The site is marked by the target's only tryptophan, a broad aromatic side chain on a short helix beside a glycine-rich loop. The target is a dinitrogenase iron-molybdenum cofactor biosynthesis domain-containing protein from Synergistota, and the sequence shown may be one domain of it. The binder is a nanobody of 125 residues. Each change was judged by how a structure prediction model rated the interface, so structures and outcomes alike are computed, not measured.

Target sequence: MKKAAVALDGGVVSEHFGRTREFLFVTIEDGKETKRELLAPPGGEHVPGLFPNWVKSMGADTVVAGGMGAQAKNLFRSFGIEICTVPPMDAESAVKALLSGSLESVDKECDHGHGRTCGK
Starting nanobody: QVQLVESGGGSVQAGGSLRLSCAASGYLSNVFYMGWFRQAPGKEREGVAALFPKAGNTYYADSVKGRFTVSLDNAKNTVYLQMNSLKPEDTALYYCAAVVLRRSSGSSYTSEDYWGQGTQVTVSA

Modelled complex:
Amino acid sequence: MKKAAVALDGGVVSEHFGRTREFLFVTIEDGKETKRELLAPPGGEHVPGLFPNWVKSMGADTVVAGGMGAQAKNLFRSFGIEICTVPPMDAESAVKALLSGSLESVDKECDHGHGRTCGK
Amino acid sequence: QVQLVESGGGSVQAGGSLRLSCAASGYLSNVFYMGWFRQAPGKEREGVAALFPKAGNTYYADSVKGRFTVSLDNAKNTVYLQMNSLKPEDTALYYCAAVVLRRSSGSSYTSEDYWGQGTQVTVSA
């Protein structure tokens, strides 16, 4: 069982992780979606590392966003959560690509020089 | 309904130690976050230290790393802040905060924020 957290803004993968207004959590078993939950992230003035910690507490193995700052990336790396950086795309397209194993990260920090398939 | 109550503030000389406590009154389950903020006169409120029970990690502001330790007593629903090697720059009103995750209708979750009223810490040179 795997779980992906998809950062959304208006039904589209959020370009700015720290300003994400909703997260779609998708539970995946044997390559199939078995559950989804659309959740607003917790509120809290100036709580450092709030979104990455909340995503971890929700049991995500993968986080999908259009971009995020270095602090959030460092937290996800320390948690062992895969970061999937994607171009602008709607939520359903991102989920379909995740389920089919075709969603590719465009994060230039990848050492391999090519996009990396997410959710493996 | 739920109230956060801080205690343990006071005056101390630089180099000294204090231990702050924050207890939840009433029933508080599914705690996502409990932590400490501080606000000095004329400055913005800043996060100091936090504990994320479900994520299993802690956070510390750079200015307090190595000097402050946050901990949780699950049986008492109480979070502590041990403050060692205090400096005059640590003088502030210290607030406890908590975030509780609650299931709303359907398959949605919501979060609720709780704040204490604060406890003063004064560190003299």
């Amino acid at each position: 069982m795997k779980k992906a957290a998809v950062a959304l803004d208006g039904g589209v993968v959020s370009e700015h992780f720290g300003r994400t207004r909703e997260f779609l959590f998708v539970t995946i078993e044997d390559g199939k979606e078995t559950k989804r939950e659309l959740l607003a992230p917790p509120g809290g003035e100036h709580v450092p590392g709030l979104f990455p910690n909340w995503v971890k507490s929700m049991g995500a193995d993968t986080v999908v966003a259009g971009g995020m700052g270095a602090q959030a990336k460092n937290l996800f790396r320390s948690f062992g959560i895969e970061i999937c950086t994607v171009p602008p795309m709607d939520a359903e397209s991102a989920v379909k690509a995740l389920l089919s194993g075709s969603l590719e990260s465009v994060d230039k920090e990848c050492d391999h020089g090519h996009g990396r398939t997410c959710g493996k | 309904q739920v109230q956060l109550v801080e205690s343990g503030g006071g005056s101390v000389q630089a180099g000294g130690s204090l231990r702050l406590s924050c207890a939840a009154s009433g029933y508080l389950s599914n705690v996502f976050y409990m932590g400490w903020f501080r606000q000095a006169p004329g400055k913005e409120r800043e996060g100091v230290a936090a504990l994320f029970p479900k994520a299993g990690n802690t956070y510390y502001a750079d200015s307090v790393k190595g000097r402050f330790t946050v901990s949780l007593d699950n049986a008492k629903n109480t979070v502590y802040l041990q403050m060692n090697s205090l400096k005059p720059e640590d003088t502030a009103l210290y607030y406890c905060a908590a975030v509780v995750l609650r299931r709303s209708s359907g398959s949605s979750y919501t979060s609720e924020d709780y704040w204490g009223q604060g406890t003063q810490v004064t560190v003299s040179a």

Numbering runs straight along each chain, without an antibody scheme. In the starting model, the binder's Phe32 (CDR1) lies against the target's Leu50, Asn53 and Trp54, while its Phe52 (CDR2) meets Val47 and Asn53. Two binder arginines form salt bridges: Arg45 with the target's Glu45, and Arg103 with Glu37. Binder Asn57 hydrogen-bonds to target Asn53. The starting nanobody is the first template, and a replacement is carried forward only if it ranks better.

## Step 1: Val99, Arg102 and Gly106

The trio of lysine in place of Val99, tyrosine in place of Arg102 and serine in place of Gly106 is worth a look, because it is predicted to improve binding to the target. It became the template. All three sit in CDR3, and none of the original residues had a steady contact. Lys99 gained a hydrogen bond to the backbone of the target's Gly43 and packing against Leu50; the other two still touched nothing steadily. Ser111 lost its own bond to Gly43. Lysine's long, charged chain probably helped, though the three changes came together.

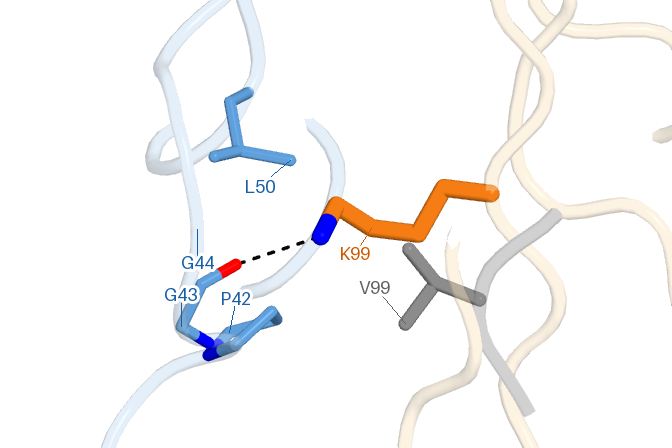
Lysine in place of Val99 near the target's Pro42, Gly43, Gly44 and Leu50, with the old side chain in gray, the new one in orange and target residues in blue. Each close-up shows one of several predicted models, with close polar atoms joined by dashes; some don't hold up in repeat predictions, and the text doesn't count them.

## Step 2: Ser111

Threonine in place of Ser111, within the binding region of the binder, has a neutral predicted influence on binding to the target. The template stayed as it was. This CDR3 residue had no steady contact after step 1, and threonine made none either. The extra methyl group apparently had nothing to press against.

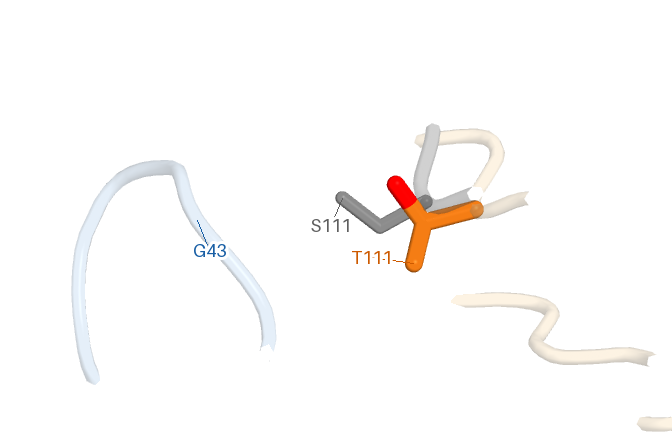
Threonine in place of Ser111, shown with the target's Gly43.

## Step 3: Phe32 and Phe52

Quick pass on asparagine in place of Phe32 plus leucine in place of Phe52: the pair seems to hurt binding, and badly. The template was kept. Phe32 had covered the target's Leu50, Asn53 and Trp54, and Phe52 had covered Gly49, Leu50 and Asn53. The model could not place either new side chain reliably. Losing two aromatic rings from a largely nonpolar patch is a likely reason, but this step can't say which loss mattered more.

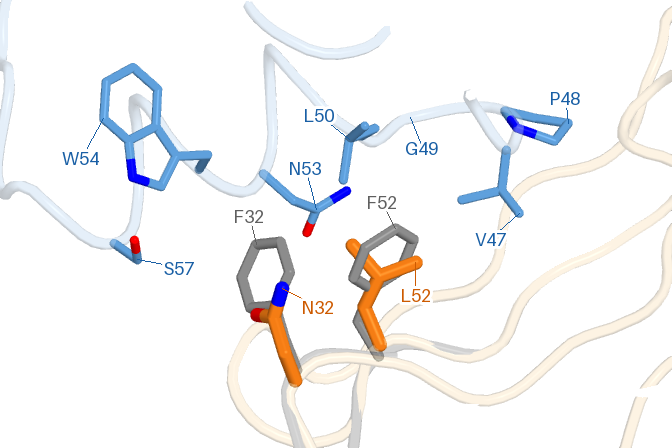
Asparagine in place of Phe32 and leucine in place of Phe52, laid onto the earlier design's pose, near the target's Leu50, Asn53 and Trp54.

## Step 4: Phe52 and Ser107

The variant with tryptophan in place of Phe52 and aspartate in place of Ser107 is annotated as affinity-lowering, a plain predicted loss. The template was unchanged. Trp52 kept the contacts of Phe52 and added the target's Val47. In CDR3, Ser107 had rested on Glu37; Asp107 formed a salt bridge with Lys35 but also sat close to Glu37. Repulsion between those two negative charges may have contributed, though the larger ring could equally be at fault.

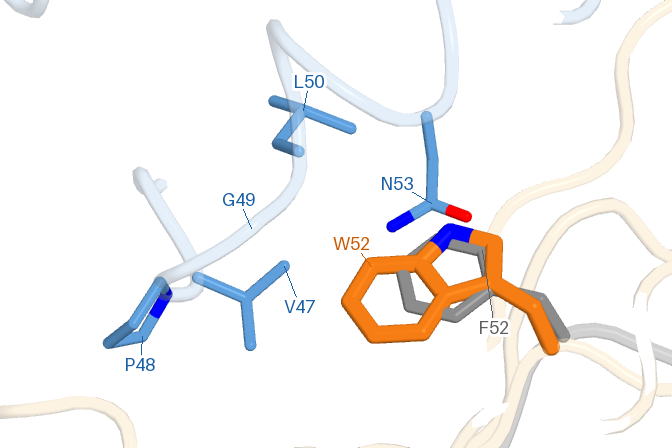
Tryptophan in place of Phe52 among the target's Val47, Pro48, Gly49, Leu50 and Asn53.

## Step 5: Tyr33, Tyr59 and Lys99

For the variant with asparagine in place of Tyr33, phenylalanine in place of Tyr59 and alanine in place of Lys99, binding to the target probably deteriorates. The template stood. Tyr33 (CDR1) had packed on the target's Val47 and Leu50, Tyr59 (CDR2) on Pro48 and Leu75, and Lys99 had held the Gly43 backbone. None of the new side chains had a dependable placement. Alanine is too short and nonpolar to replace lysine's hydrogen bond, but the loss belongs to the trio.

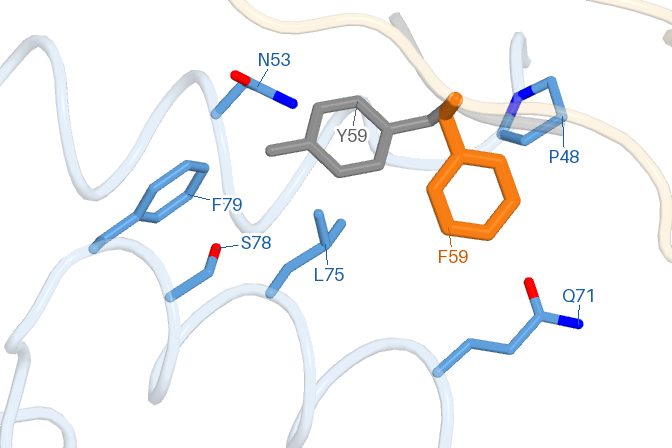
Phenylalanine in place of Tyr59 near the target's Pro48, Asn53 and Leu75.

## Step 6: Lys99

Valine in place of Lys99 is worth a look, because it is predicted to impair binding to the target severely. The template kept its lysine. This restored the starting residue at one position only, so it isolates what the lysine does. The hydrogen bond to the backbone of Gly43 and the packing on Leu50 had no reliable substitute in the new model. Valine's side chain cannot hydrogen-bond, which probably explains part of the drop.

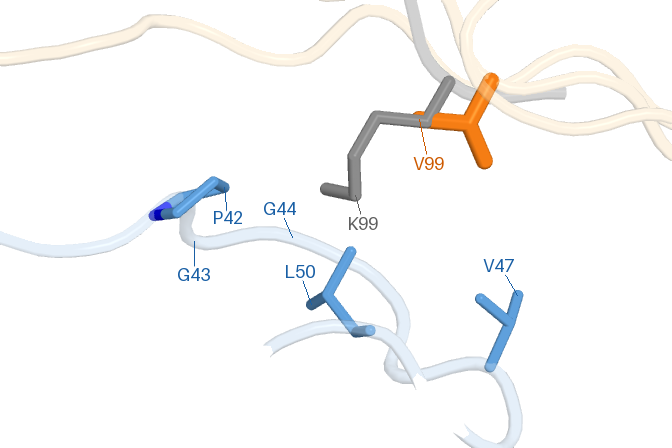
Valine in place of Lys99 near the target's Pro42, Gly43, Gly44 and Leu50.

## Step 7: Phe32

Isoleucine in place of Phe32, within the binding region of the binder, has a neutral predicted influence on binding to the target. The template did not change. Ile32 left Leu50, Asn53 and Trp54 and packed on the target's Pro42 instead. Nearby, binder Ala55 picked up Asn53, Tyr109 picked up Leu39, and Tyr59 exchanged Leu75 for Val47. Isoleucine is still nonpolar, which may be why the swap was tolerated.

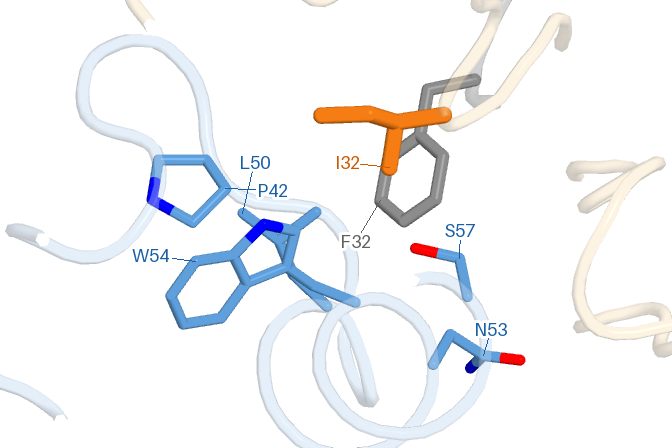
Isoleucine in place of Phe32 near the target's Pro42, Leu50, Asn53 and Trp54.

## Step 8: Phe32 again

Quick pass on tyrosine in place of Phe32: it seems to hurt binding, by a plain margin. Phenylalanine stayed in the template. Tyrosine keeps the ring and adds only a hydroxyl, yet the model no longer placed the side chain with confidence against Leu50, Asn53 and Trp54. A polar group set against a mostly nonpolar patch is a plausible cause.

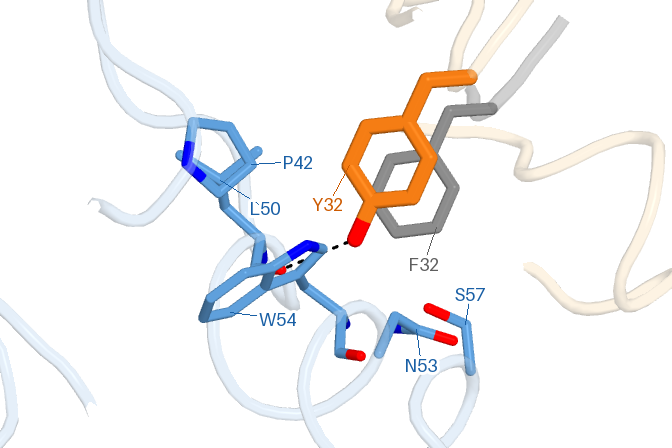
Tyrosine in place of Phe32 near the target's Leu50, Asn53 and Trp54.

## Step 9: Tyr109

The variant with alanine in place of Tyr109 is annotated as affinity-preserving, again a prediction. The template retained tyrosine. In CDR3, Tyr109 had packed on the target's Met58, and Ala109 reached nothing steadily. Losing a whole aromatic side chain at no visible cost suggests that this contact contributed little.

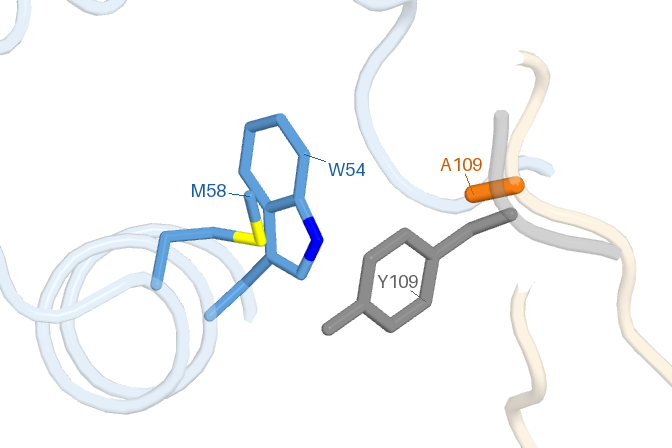
Alanine in place of Tyr109 near the target's Trp54 and Met58.

## Step 10: Leu101 and Ser111

For the variant with proline in place of Leu101 and alanine in place of Ser111, binding to the target probably deteriorates. The template was kept. Leu101 (CDR3) gave up its packing on the target's Pro42, while Ala111 made only a faint contact there. Lys99 gained a hydrogen bond to the backbone of Glu45, but Phe32 lost Asn53 and Phe37 lost His46. Proline stiffens a loop, which may have caused some of this shuffling; the pair can't be separated.

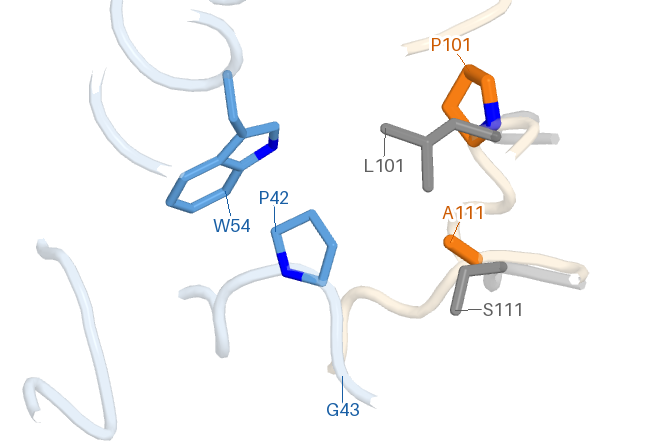
Proline in place of Leu101 and alanine in place of Ser111, near the target's Pro42, Gly43 and Trp54.

## Step 11: Tyr59

Arginine in place of Tyr59 is worth a look, because it is predicted to improve binding to the target by a large margin. It joined the template. Arg59 kept the packing on the target's Pro48 and Leu75 and added Gly49, while Lys99 also came to rest on Pro42. Arginine's long, flexible chain may account for the extra reach, but these modest gains don't explain so large a shift.

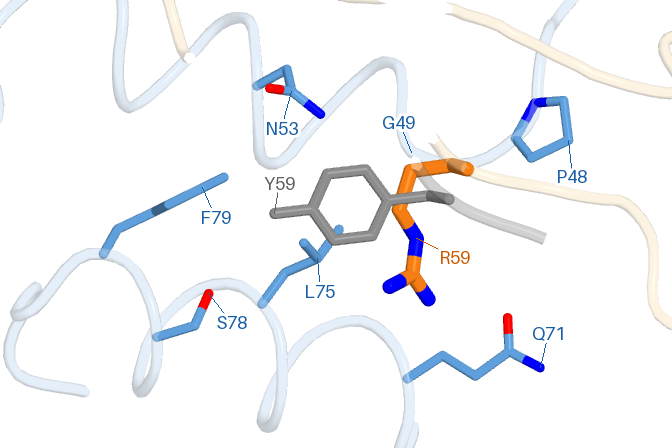
Arginine in place of Tyr59 near the target's Pro48, Gly49 and Leu75.

## Step 12: Phe32, Asn57 and Arg103

The set of isoleucine in place of Phe32, tryptophan in place of Asn57 and asparagine in place of Arg103, within the binding region of the binder, strongly disfavors binding to the target, the model predicts. The template was untouched. Asn57 had hydrogen-bonded to the target's Asn53 and packed on Phe79, and Arg103 had a salt bridge with Glu37. No new side chain was placed reliably. Asparagine carries no charge to pair with Glu37, one likely cost among three changes.

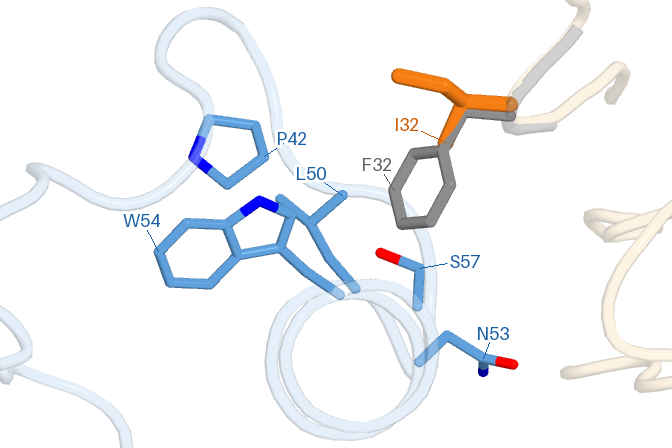
Isoleucine in place of Phe32, laid onto the earlier design's pose, near the target's Leu50, Asn53 and Trp54.

## Step 13: Phe52

Quick pass on leucine in place of Phe52: it seems to hurt binding, and heavily. The template kept phenylalanine. Made alone this time, the change left no trustworthy placement against the target's Gly49, Leu50 and Asn53. Leucine is nonpolar too, so the missing aromatic ring is the likelier problem. Step 3's steep loss could therefore have come largely from this position.

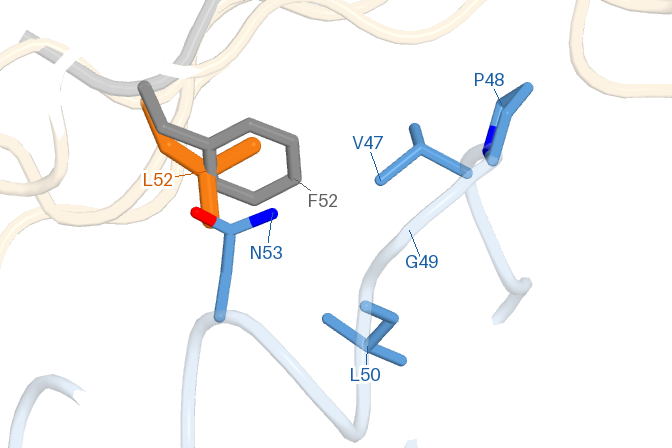
Leucine in place of Phe52, laid onto the earlier design's pose, near the target's Val47, Pro48, Gly49, Leu50 and Asn53.

## Step 14: Asn57 and Ser107

The variant with aspartate in place of Asn57 and leucine in place of Ser107 is annotated as affinity-lowering, a plain predicted loss. The template stayed put. Asp57 kept the hydrogen bond to the target's Asn53 and the packing on Phe79, and also packed on Asn53. Leu107 only grazed the strand from Arg36 to Leu39, and binder Ala55 lost Lys56. A nonpolar leucine beside charged Arg36 and Glu37 is a possible weakness, but the contacts don't settle it.

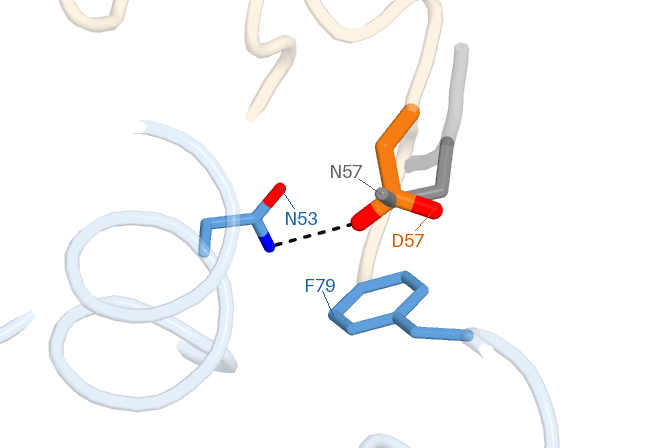
Aspartate in place of Asn57 near the target's Asn53 and Phe79.

## Step 15: Asn57 and Arg59

For the variant with aspartate in place of Asn57 and serine in place of Arg59, binding to the target probably improves. Both became part of the template. Asp57 made the same contacts as in step 14. Ser59 kept only Pro48, giving up Gly49 and Leu75, as expected of a much smaller side chain. The contacts don't show why the pair gained, or which member was responsible.

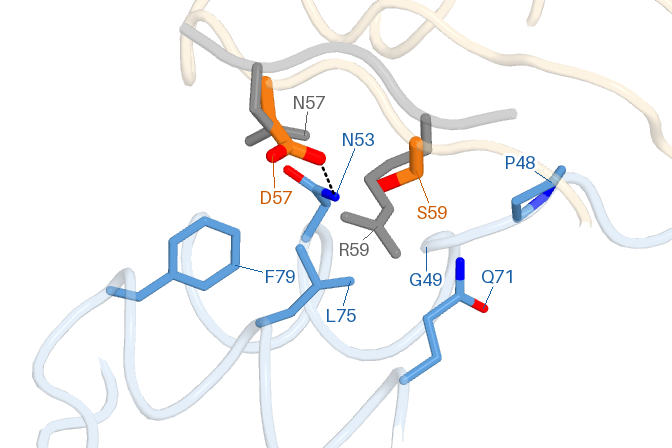
Aspartate in place of Asn57 and serine in place of Arg59, near the target's Pro48, Gly49, Asn53, Leu75 and Phe79.

## Step 16: Tyr33, Phe52 and Lys99

The trio of glutamate in place of Tyr33, leucine in place of Phe52 and arginine in place of Lys99 is worth a look, because it is predicted to impair binding to the target severely. The template was kept. Contacts with Val47, Leu50, Gly49, Asn53, Pro42 and the Gly43 backbone all lost their reliable modelling. Leucine at position 52 was already very costly alone, so it may explain much of this; arginine at 99 remains unjudged.

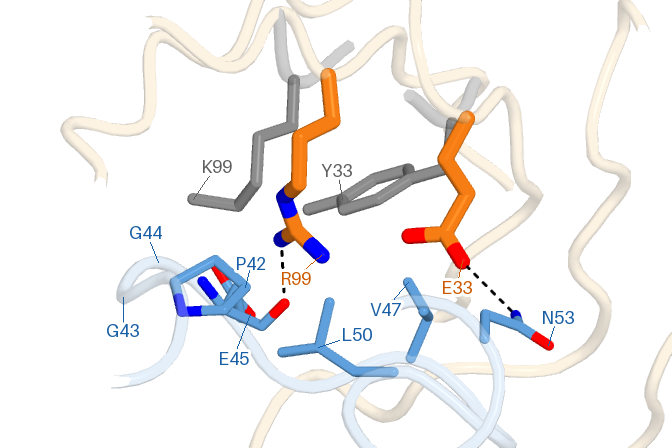
Arginine in place of Lys99 and glutamate in place of Tyr33, near the target's Pro42, Gly43, Val47 and Leu50.

## Step 17: Asp57 and Ser106

The pair of threonine in place of Asp57 and glycine in place of Ser106, within the binding region of the binder, disfavors binding to the target, by a plain predicted margin. The template did not change. Thr57 kept the hydrogen bond to Asn53 and the packing on Phe79, but no longer packed on Asn53. Gly106 lost a faint touch on Glu37, while Phe52 gained Val47. Threonine lacks aspartate's charge, which may matter, though glycine shares the blame.

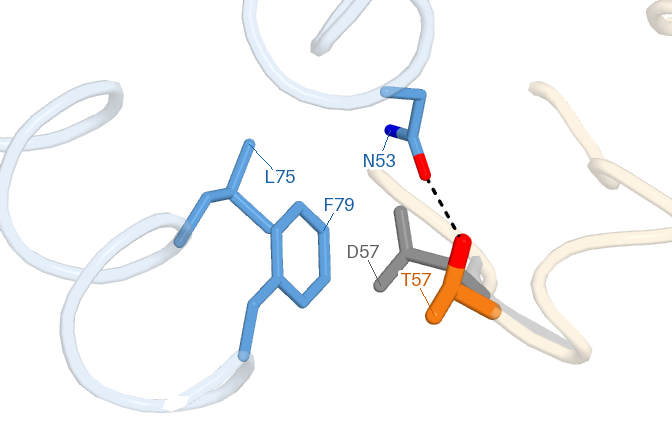
Threonine in place of Asp57 near the target's Asn53, Leu75 and Phe79.

## The design that came out ahead

The best design is the template from step 15, predicted to be far better than the start. It differs by Asp57, Ser59, Lys99, Tyr102 and Ser106.

Final nanobody: QVQLVESGGGSVQAGGSLRLSCAASGYLSNVFYMGWFRQAPGKEREGVAALFPKAGDTSYADSVKGRFTVSLDNAKNTVYLQMNSLKPEDTALYYCAAKVLYRSSSSSYTSEDYWGQGTQVTVSA

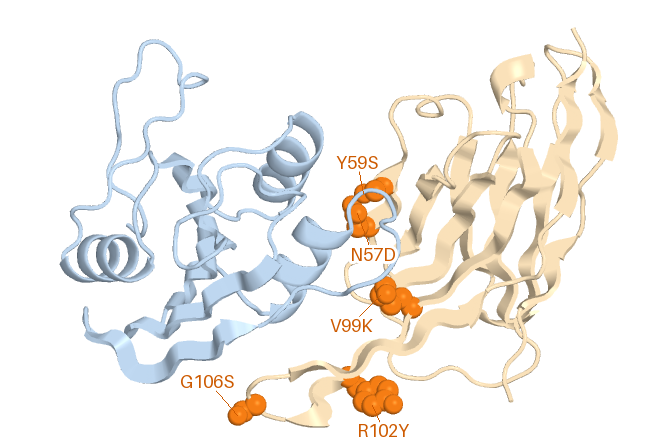
The whole final complex, with the target in pale blue, the binder in pale orange and the side chains that differ from the start as orange spheres.

## What this target wants from a binder

The predictions favor an aromatic side chain at binder position 52, against Gly49, Leu50 and Asn53. Leucine failed there alone, and tryptophan was tried only alongside another change. Position 32, facing Leu50, Asn53 and Trp54, should stay nonpolar: isoleucine matched phenylalanine, while tyrosine did worse.

Position 99 calls for lysine, which reaches the Gly43 backbone; valine was very costly, and alanine appeared in a losing trio. Position 59 did better with arginine than with tyrosine. Serine followed successfully, but only together with Asp57, so that pair is best kept intact. At position 57, a side chain that hydrogen-bonds to Asn53 looks sensible, though that bond alone did not secure a good result.

Keeping Arg103 opposite Glu37 is prudent, although its loss was tested only within a trio. Arg45 makes a similar pairing with Glu45 and was never varied. Positions 109 and 111 look more forgiving, since alanine and threonine respectively changed little. The predictions give no support for aspartate or leucine at position 107, or for proline at 101, but each was tried only in company.